# A nanobody against a clostridial DUF2922 protein

## The starting design

We began with a nanobody docked against a DUF2922 domain-containing protein from Clostridia. Every structure and binding effect here was inferred by computation rather than observed.

The target: MKVLEMIFTNQQGKNVTIRVREPKEGLTKAEVDAVMNLIVTKNIFTSNGGDLVAVKGSRIVDRIVTEF

The starting nanobody: QVQLVESGGGLVQPGGSLRLSCVASGFSSDVVMMNWFRQAPGKEREFVAGVIWDDGSTYYADSVKGRFTVSRDDAKNTVYLQMNSLKPEDTGVYYCKRLSFGPLGDLWGQGTQVTVSS

Computed backbone of the complex, before any changes:
Amino acid sequence: MKVLEMIFTNQQGKNVTIRVREPKEGLTKAEVDAVMNLIVTKNIFTSNGGDLVAVKGSRIVDRIVTEF
Amino acid sequence: QVQLVESGGGLVQPGGSLRLSCVASGFSSDVVMMNWFRQAPGKEREFVAGVIWDDGSTYYADSVKGRFTVSRDDAKNTVYLQMNSLKPEDTGVYYCKRLSFGPLGDLWGQGTQVTVSS
């Protein structure tokens, strides 16, 4: 199962991660960067530690389980 | 054509309740978040509450914490805003906003009027 993790820094300096499970096939870095920038610049989200002030990074985490 | 349609606004007395709905029509997508904003006369549009679509985590502006609750119905592509203990300062046009990937990823609804007045 793939999970997109979008990582931000809030006003208290803490990391805040927003996740999207099973992101669409062919999702590009440019599409992810555009959304992350909107979240920061348009004040469309506030965390318990205040507004998000910076993009820190993003990654796709793919977990594969093989049972014997 | 993709649209967000808000409903449920109206006139209510202080201390009353309203439930707003926002329905996304003609569309199923990788939604990142759905948010409620409001705009009072003569003021800028401000964040009220929102939900992270993946895990259902909710977030609130300080001014509405404990009084407003966001929820979602994933099967109906609908987000709700339950507003309790309404105050005159909650008066304004309430807008639904959807954030998703792609060119139409930042989409606003038309708004619904909420008026809190004795």

Numbering ran sequentially along each chain, not by an antibody scheme. The binder's CDR3 placed Phe101 among the target's Leu4, Val20, Leu27, Val32 and Val35, with Leu99 nearby. Met33 in CDR1 and the framework's Phe37 and Phe47 met target Ile44. In CDR2, Ile52 and Tyr59 touched target Phe45, while Asp54 paired with target Arg21.

## Tyr59Arg

Tyr59Arg rendered the binder no more or less sticky in the prediction. Arginine kept tyrosine's packing on target Phe45 and added a hydrogen bond to the Ile44 backbone, without evident benefit. The starting design remained the running best.

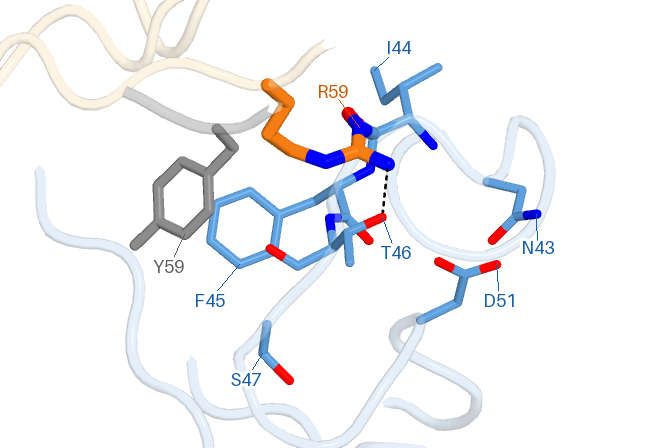
Tyr59Arg near target Ile44 and Phe45, with the old side chain gray, the new orange and target residues blue. Dashes in these pictures mark polar contacts in a single prediction; the description keeps to bonds found in a majority of the models.

## Asp54Asn

Asp54Asn made the nanobody bind worse in the model. Aspartate had packed on target Arg19 and Arg21, forming a salt bridge and a backbone hydrogen bond with the latter. Asparagine gave no reliable pose, perhaps because it surrendered the charge without adding packing surface.

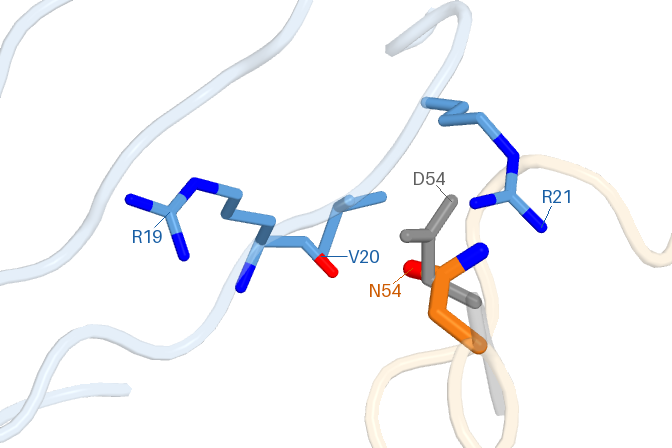
Asp54Asn beside target Arg19, Val20 and Arg21.

## Met33Trp + Asp54Glu + Tyr59Ser

After Met33Trp + Asp54Glu + Tyr59Ser, predicted binding was far looser, and docking became uncertain. Tryptophan may have crowded target Ile39 and Ile44, where methionine had fitted, but the Arg21 and Phe45 partners changed too, so the cause stayed open.

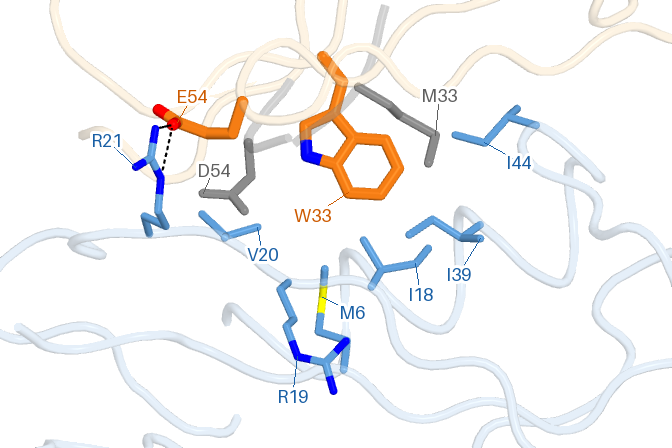
Met33Trp and Asp54Glu with target Arg21, Ile39 and Ile44.

## Ser100Phe

Computed binding with Ser100Phe worsened. This CDR3 serine had only grazed target Val35, and the variant found no dependable placement. Such slight contact explained little, though a ring might have disturbed the loop carrying the binder's Leu99 and Phe101.

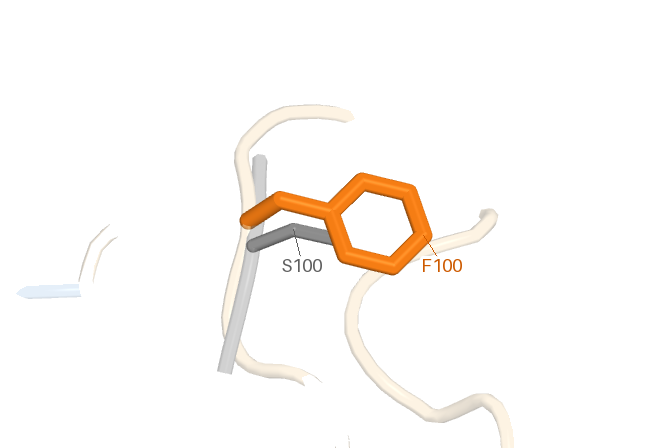
Ser100Phe, with no target residue close enough to draw.

## Val32Leu + Ser100Tyr + Asp106Ser

Val32Leu + Ser100Tyr + Asp106Ser left the binder far less sticky in the model, with no convincing pose. The binder's Val32 had rested on target Met6 and Val20, while the other two positions were peripheral. Extra bulk at 32 or 100 was a plausible but unisolated cause.

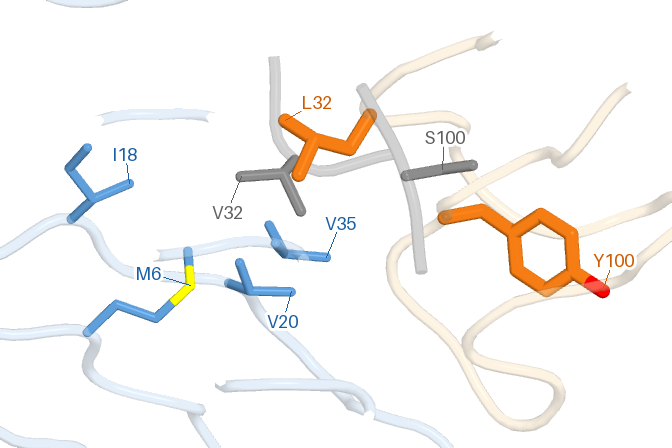
Val32Leu and Ser100Tyr with target Met6, Val20 and Val35.

## Tyr59Ser

Tyr59Ser alone made the nanobody a better predicted binder and became the running best. Serine retained the contact with target Phe45 and hydrogen-bonded to the Thr46 backbone, while the binder's Asp30 gained contact with target Pro23. A small polar group probably let this target loop sit closer.

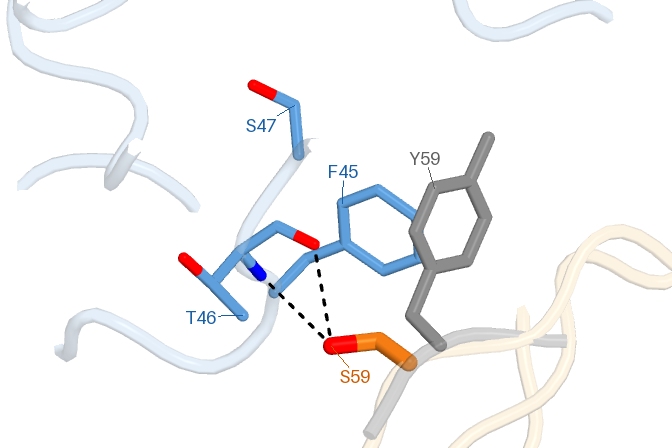
Tyr59Ser beside target Phe45, Thr46 and Ser47.

## Asn35Asp + Asp54Ala + Phe101Tyr

After Asn35Asp + Asp54Ala + Phe101Tyr, the binder was expected to bind far more loosely and could not be placed reliably. Together they put a charge near target Ile44, removed the Arg21 salt bridge and added a hydroxyl to a ring in hydrophobic surroundings. Any could have hurt.

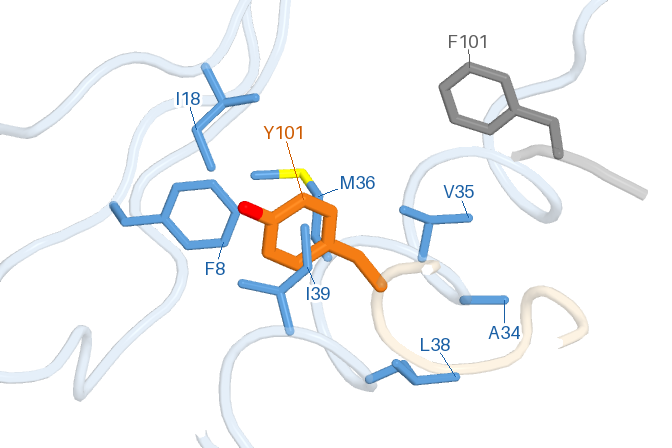
Phe101Tyr, laid onto the earlier pose, near target Val35, Leu38 and Ile39.

## Leu99Met

Predicted binding with Leu99Met worsened. Leucine had covered Val35, Leu38 and Ile39 on the target's helix, whereas methionine exchanged Leu38 for Ile44. The branched side chain seemed to match that helix better than a flexible, straight one.

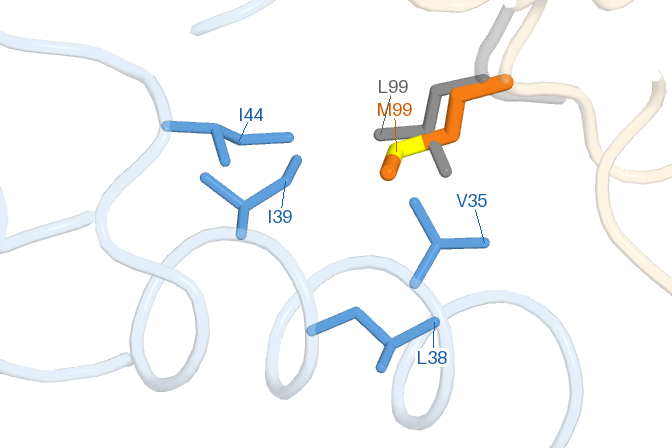
Leu99Met among target Val35, Leu38, Ile39 and Ile44.

## Ser59Leu

Ser59Leu rendered the binder far less sticky by computation, leaving its position unresolved. Leucine could not supply serine's hydrogen bond to target Thr46. Since the larger tyrosine and arginine had been tolerated, leucine's branching or lack of polarity was a likelier problem than size.

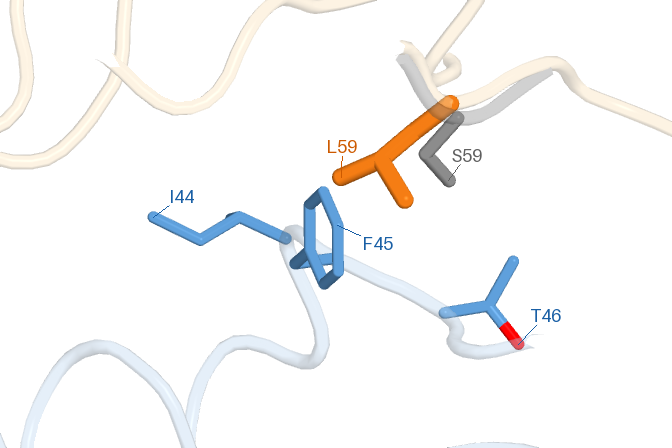
Ser59Leu, laid onto the earlier pose, beside target Phe45 and Thr46.

## Met33Gln + Phe101Ile + Gly102Ile

Met33Gln + Phe101Ile + Gly102Ile made modelled binding far worse, and no trustworthy complex emerged. The partner of target Ile39 and Ile44 became polar, the central aromatic ring disappeared, and a flexible glycine near target Glu31 became bulky. Their effects could not be separated.

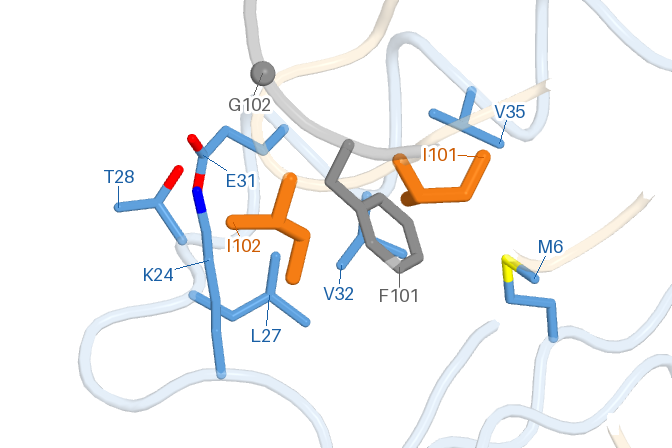
Phe101Ile and Gly102Ile, laid onto the earlier pose, near target Leu27, Glu31 and Val35.

## Asp54Ala + Ser59Asp + Asp106Arg

After Asp54Ala + Ser59Asp + Asp106Arg, the binder was predicted to bind more loosely. Ala54 still touched target Arg19 and Arg21 but lost the salt bridge. Asp59 added packing and another hydrogen bond with target Thr46, and Arg106 kept the Leu38 contact. Those gains apparently fell short of compensating.

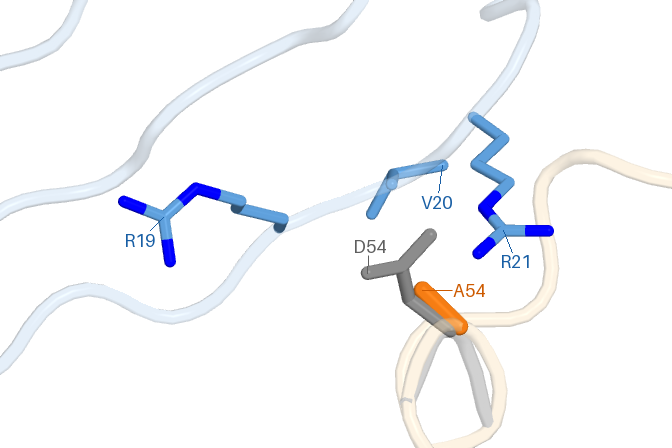
Asp54Ala beside target Arg19, Val20 and Arg21.

## Ile52Phe

Computed binding with Ile52Phe worsened sharply. Isoleucine had bridged target Ile18 and Phe45, and phenylalanine yielded no credible docking. Both are hydrophobic, so the space probably could not accommodate a larger, rigid ring.

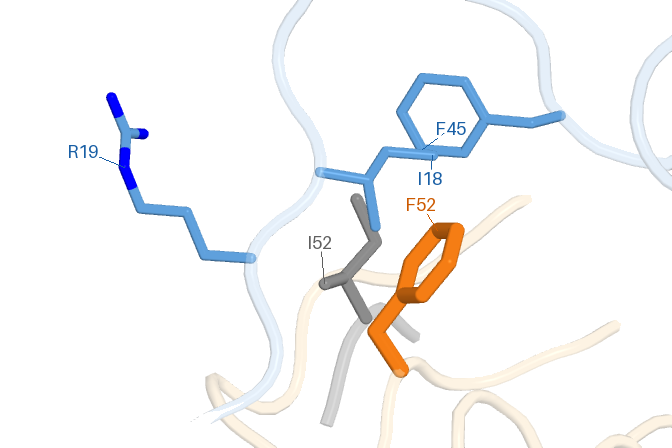
Ile52Phe with target Ile18, Arg19 and Phe45.

## Asp30Glu + Asp54Gln + Ser59Arg

Asp30Glu + Asp54Gln + Ser59Arg left the binder less sticky in the prediction. Glu30 gained a salt bridge to target Lys24 but lost that residue's backbone hydrogen bond and the Pro23 contact. Gln54 gave up the Arg21 salt bridge, and Arg59 bonded to the backbone of Ile44 instead of Thr46. The binder's Val32 also slipped off target Met6.

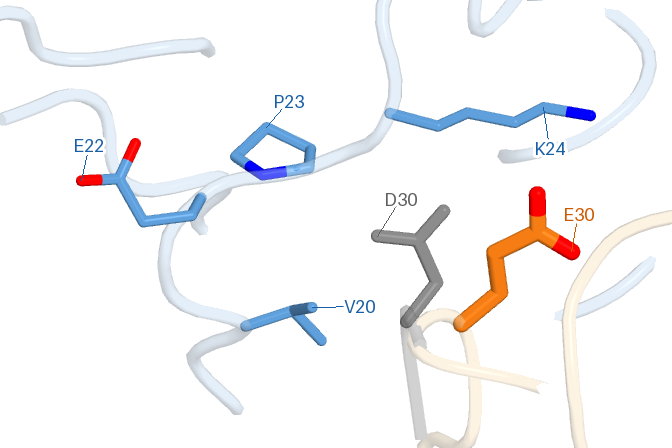
Asp30Glu near target Glu22, Pro23 and Lys24.

## Phe101Tyr

Phe101Tyr alone made the nanobody bind far worse in the model, with no settled pose. Phenylalanine had nestled among target Leu4, Met6, Val20, Leu27, Val32 and Val35. That greasy pocket presumably offered neither room nor a hydrogen-bonding partner for a hydroxyl.

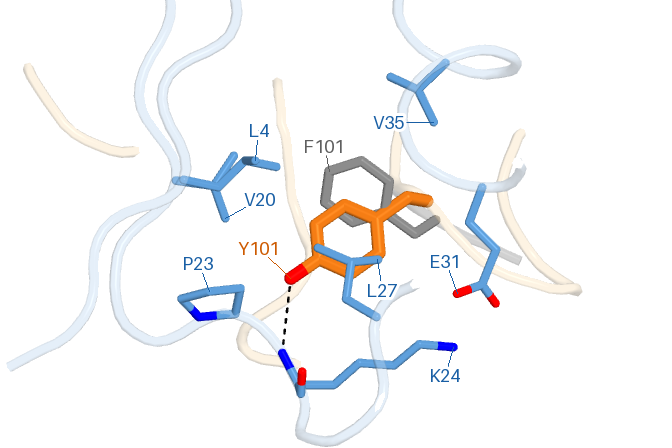
Phe101Tyr near target Leu4, Val20, Leu27 and Val35.

## Phe101Lys

After Phe101Lys, binding was expected to be far looser, and the pose was again uncertain. Lysine lacked the ring's broad packing surface, and burying its charge in the same pocket would probably have been costly.

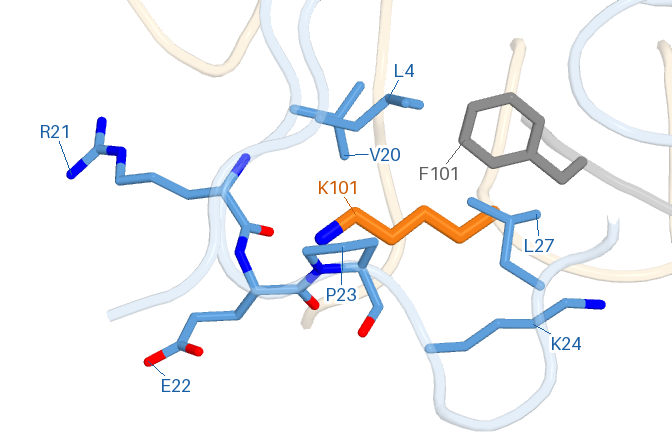
Phe101Lys, laid onto the earlier pose, near target Leu4, Val20 and Leu27.

## Asp54Tyr + Gly102Ala + Asp106Ala

Predicted binding with Asp54Tyr + Gly102Ala + Asp106Ala improved greatly, giving a new running best. Tyr54 lost the salt bridge but spread across target Val3, Arg19, Val20 and Arg21, where a ring could suit both valines and arginines. Ala102 made no lasting contact, and Ala106 only brushed target Leu38. The binder's Leu104 reached target Glu31, while Phe101 let go of Val20. Broader strand packing and a resettled CDR3 may both have helped, but no mutation could be credited alone.

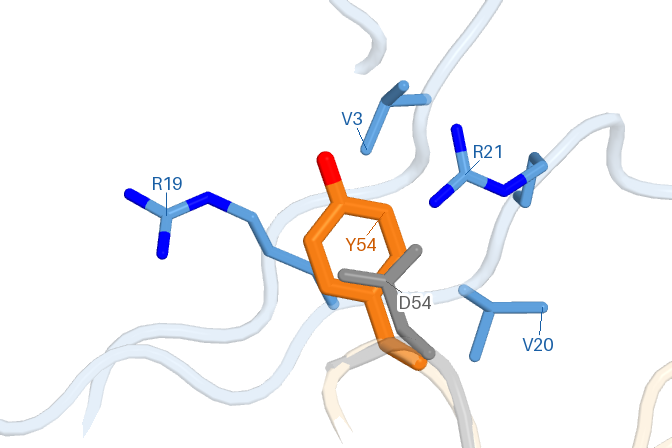
Asp54Tyr against target Val3, Arg19, Val20 and Arg21.

## Tyr54Lys + Ser59Leu + Phe101Leu

Tyr54Lys + Ser59Leu + Phe101Leu rendered the binder far less sticky in the model, without a believable pose. Lysine brought positive charge toward two target arginines, Leu59 forfeited the Thr46 hydrogen bond, and Leu101 offered the pocket less surface. All three were plausible liabilities.

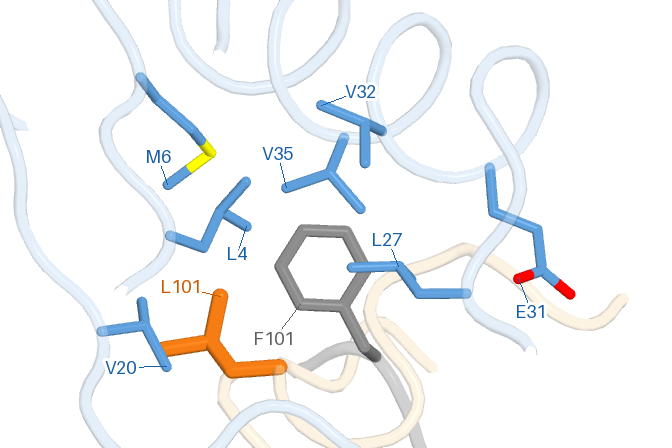
Phe101Leu among target Leu4, Met6, Leu27 and Val35.

## What the target wanted

The overall best carried Asp54Tyr + Tyr59Ser + Gly102Ala + Asp106Ala. It was predicted to bind far better than the start, with moderate confidence in its interface.

Its sequence: QVQLVESGGGLVQPGGSLRLSCVASGFSSDVVMMNWFRQAPGKEREFVAGVIWYDGSTSYADSVKGRFTVSRDDAKNTVYLQMNSLKPEDTGVYYCKRLSFAPLGALWGQGTQVTVSS

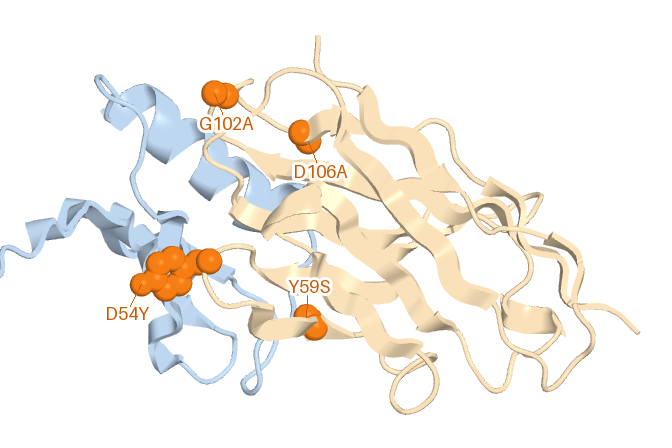
The final complex, target pale blue and binder pale orange, with mutated side chains as orange spheres.

The predictions favored a closely fitted hydrophobic core: the binder's Phe101 in the pocket around target Leu4, Leu27 and Val35, Leu99 on the helix, and Ile52 between Ile18 and Phe45. The binder's Val32, Met33 and Phe47 extended that surface, though none was tested alone.

At the edges, they favored a small polar Ser59 at the target's Thr46 backbone and retained Asp30 at Lys24. Position 54 did best as tyrosine across the target's strands, in company with alanines at 102 and 106, so the Arg21 salt bridge appeared replaceable.

They disfavored a hydroxyl or charge at 101, rings at 52 or 100, methionine at 99, leucine at 59, and asparagine in place of aspartate at 54.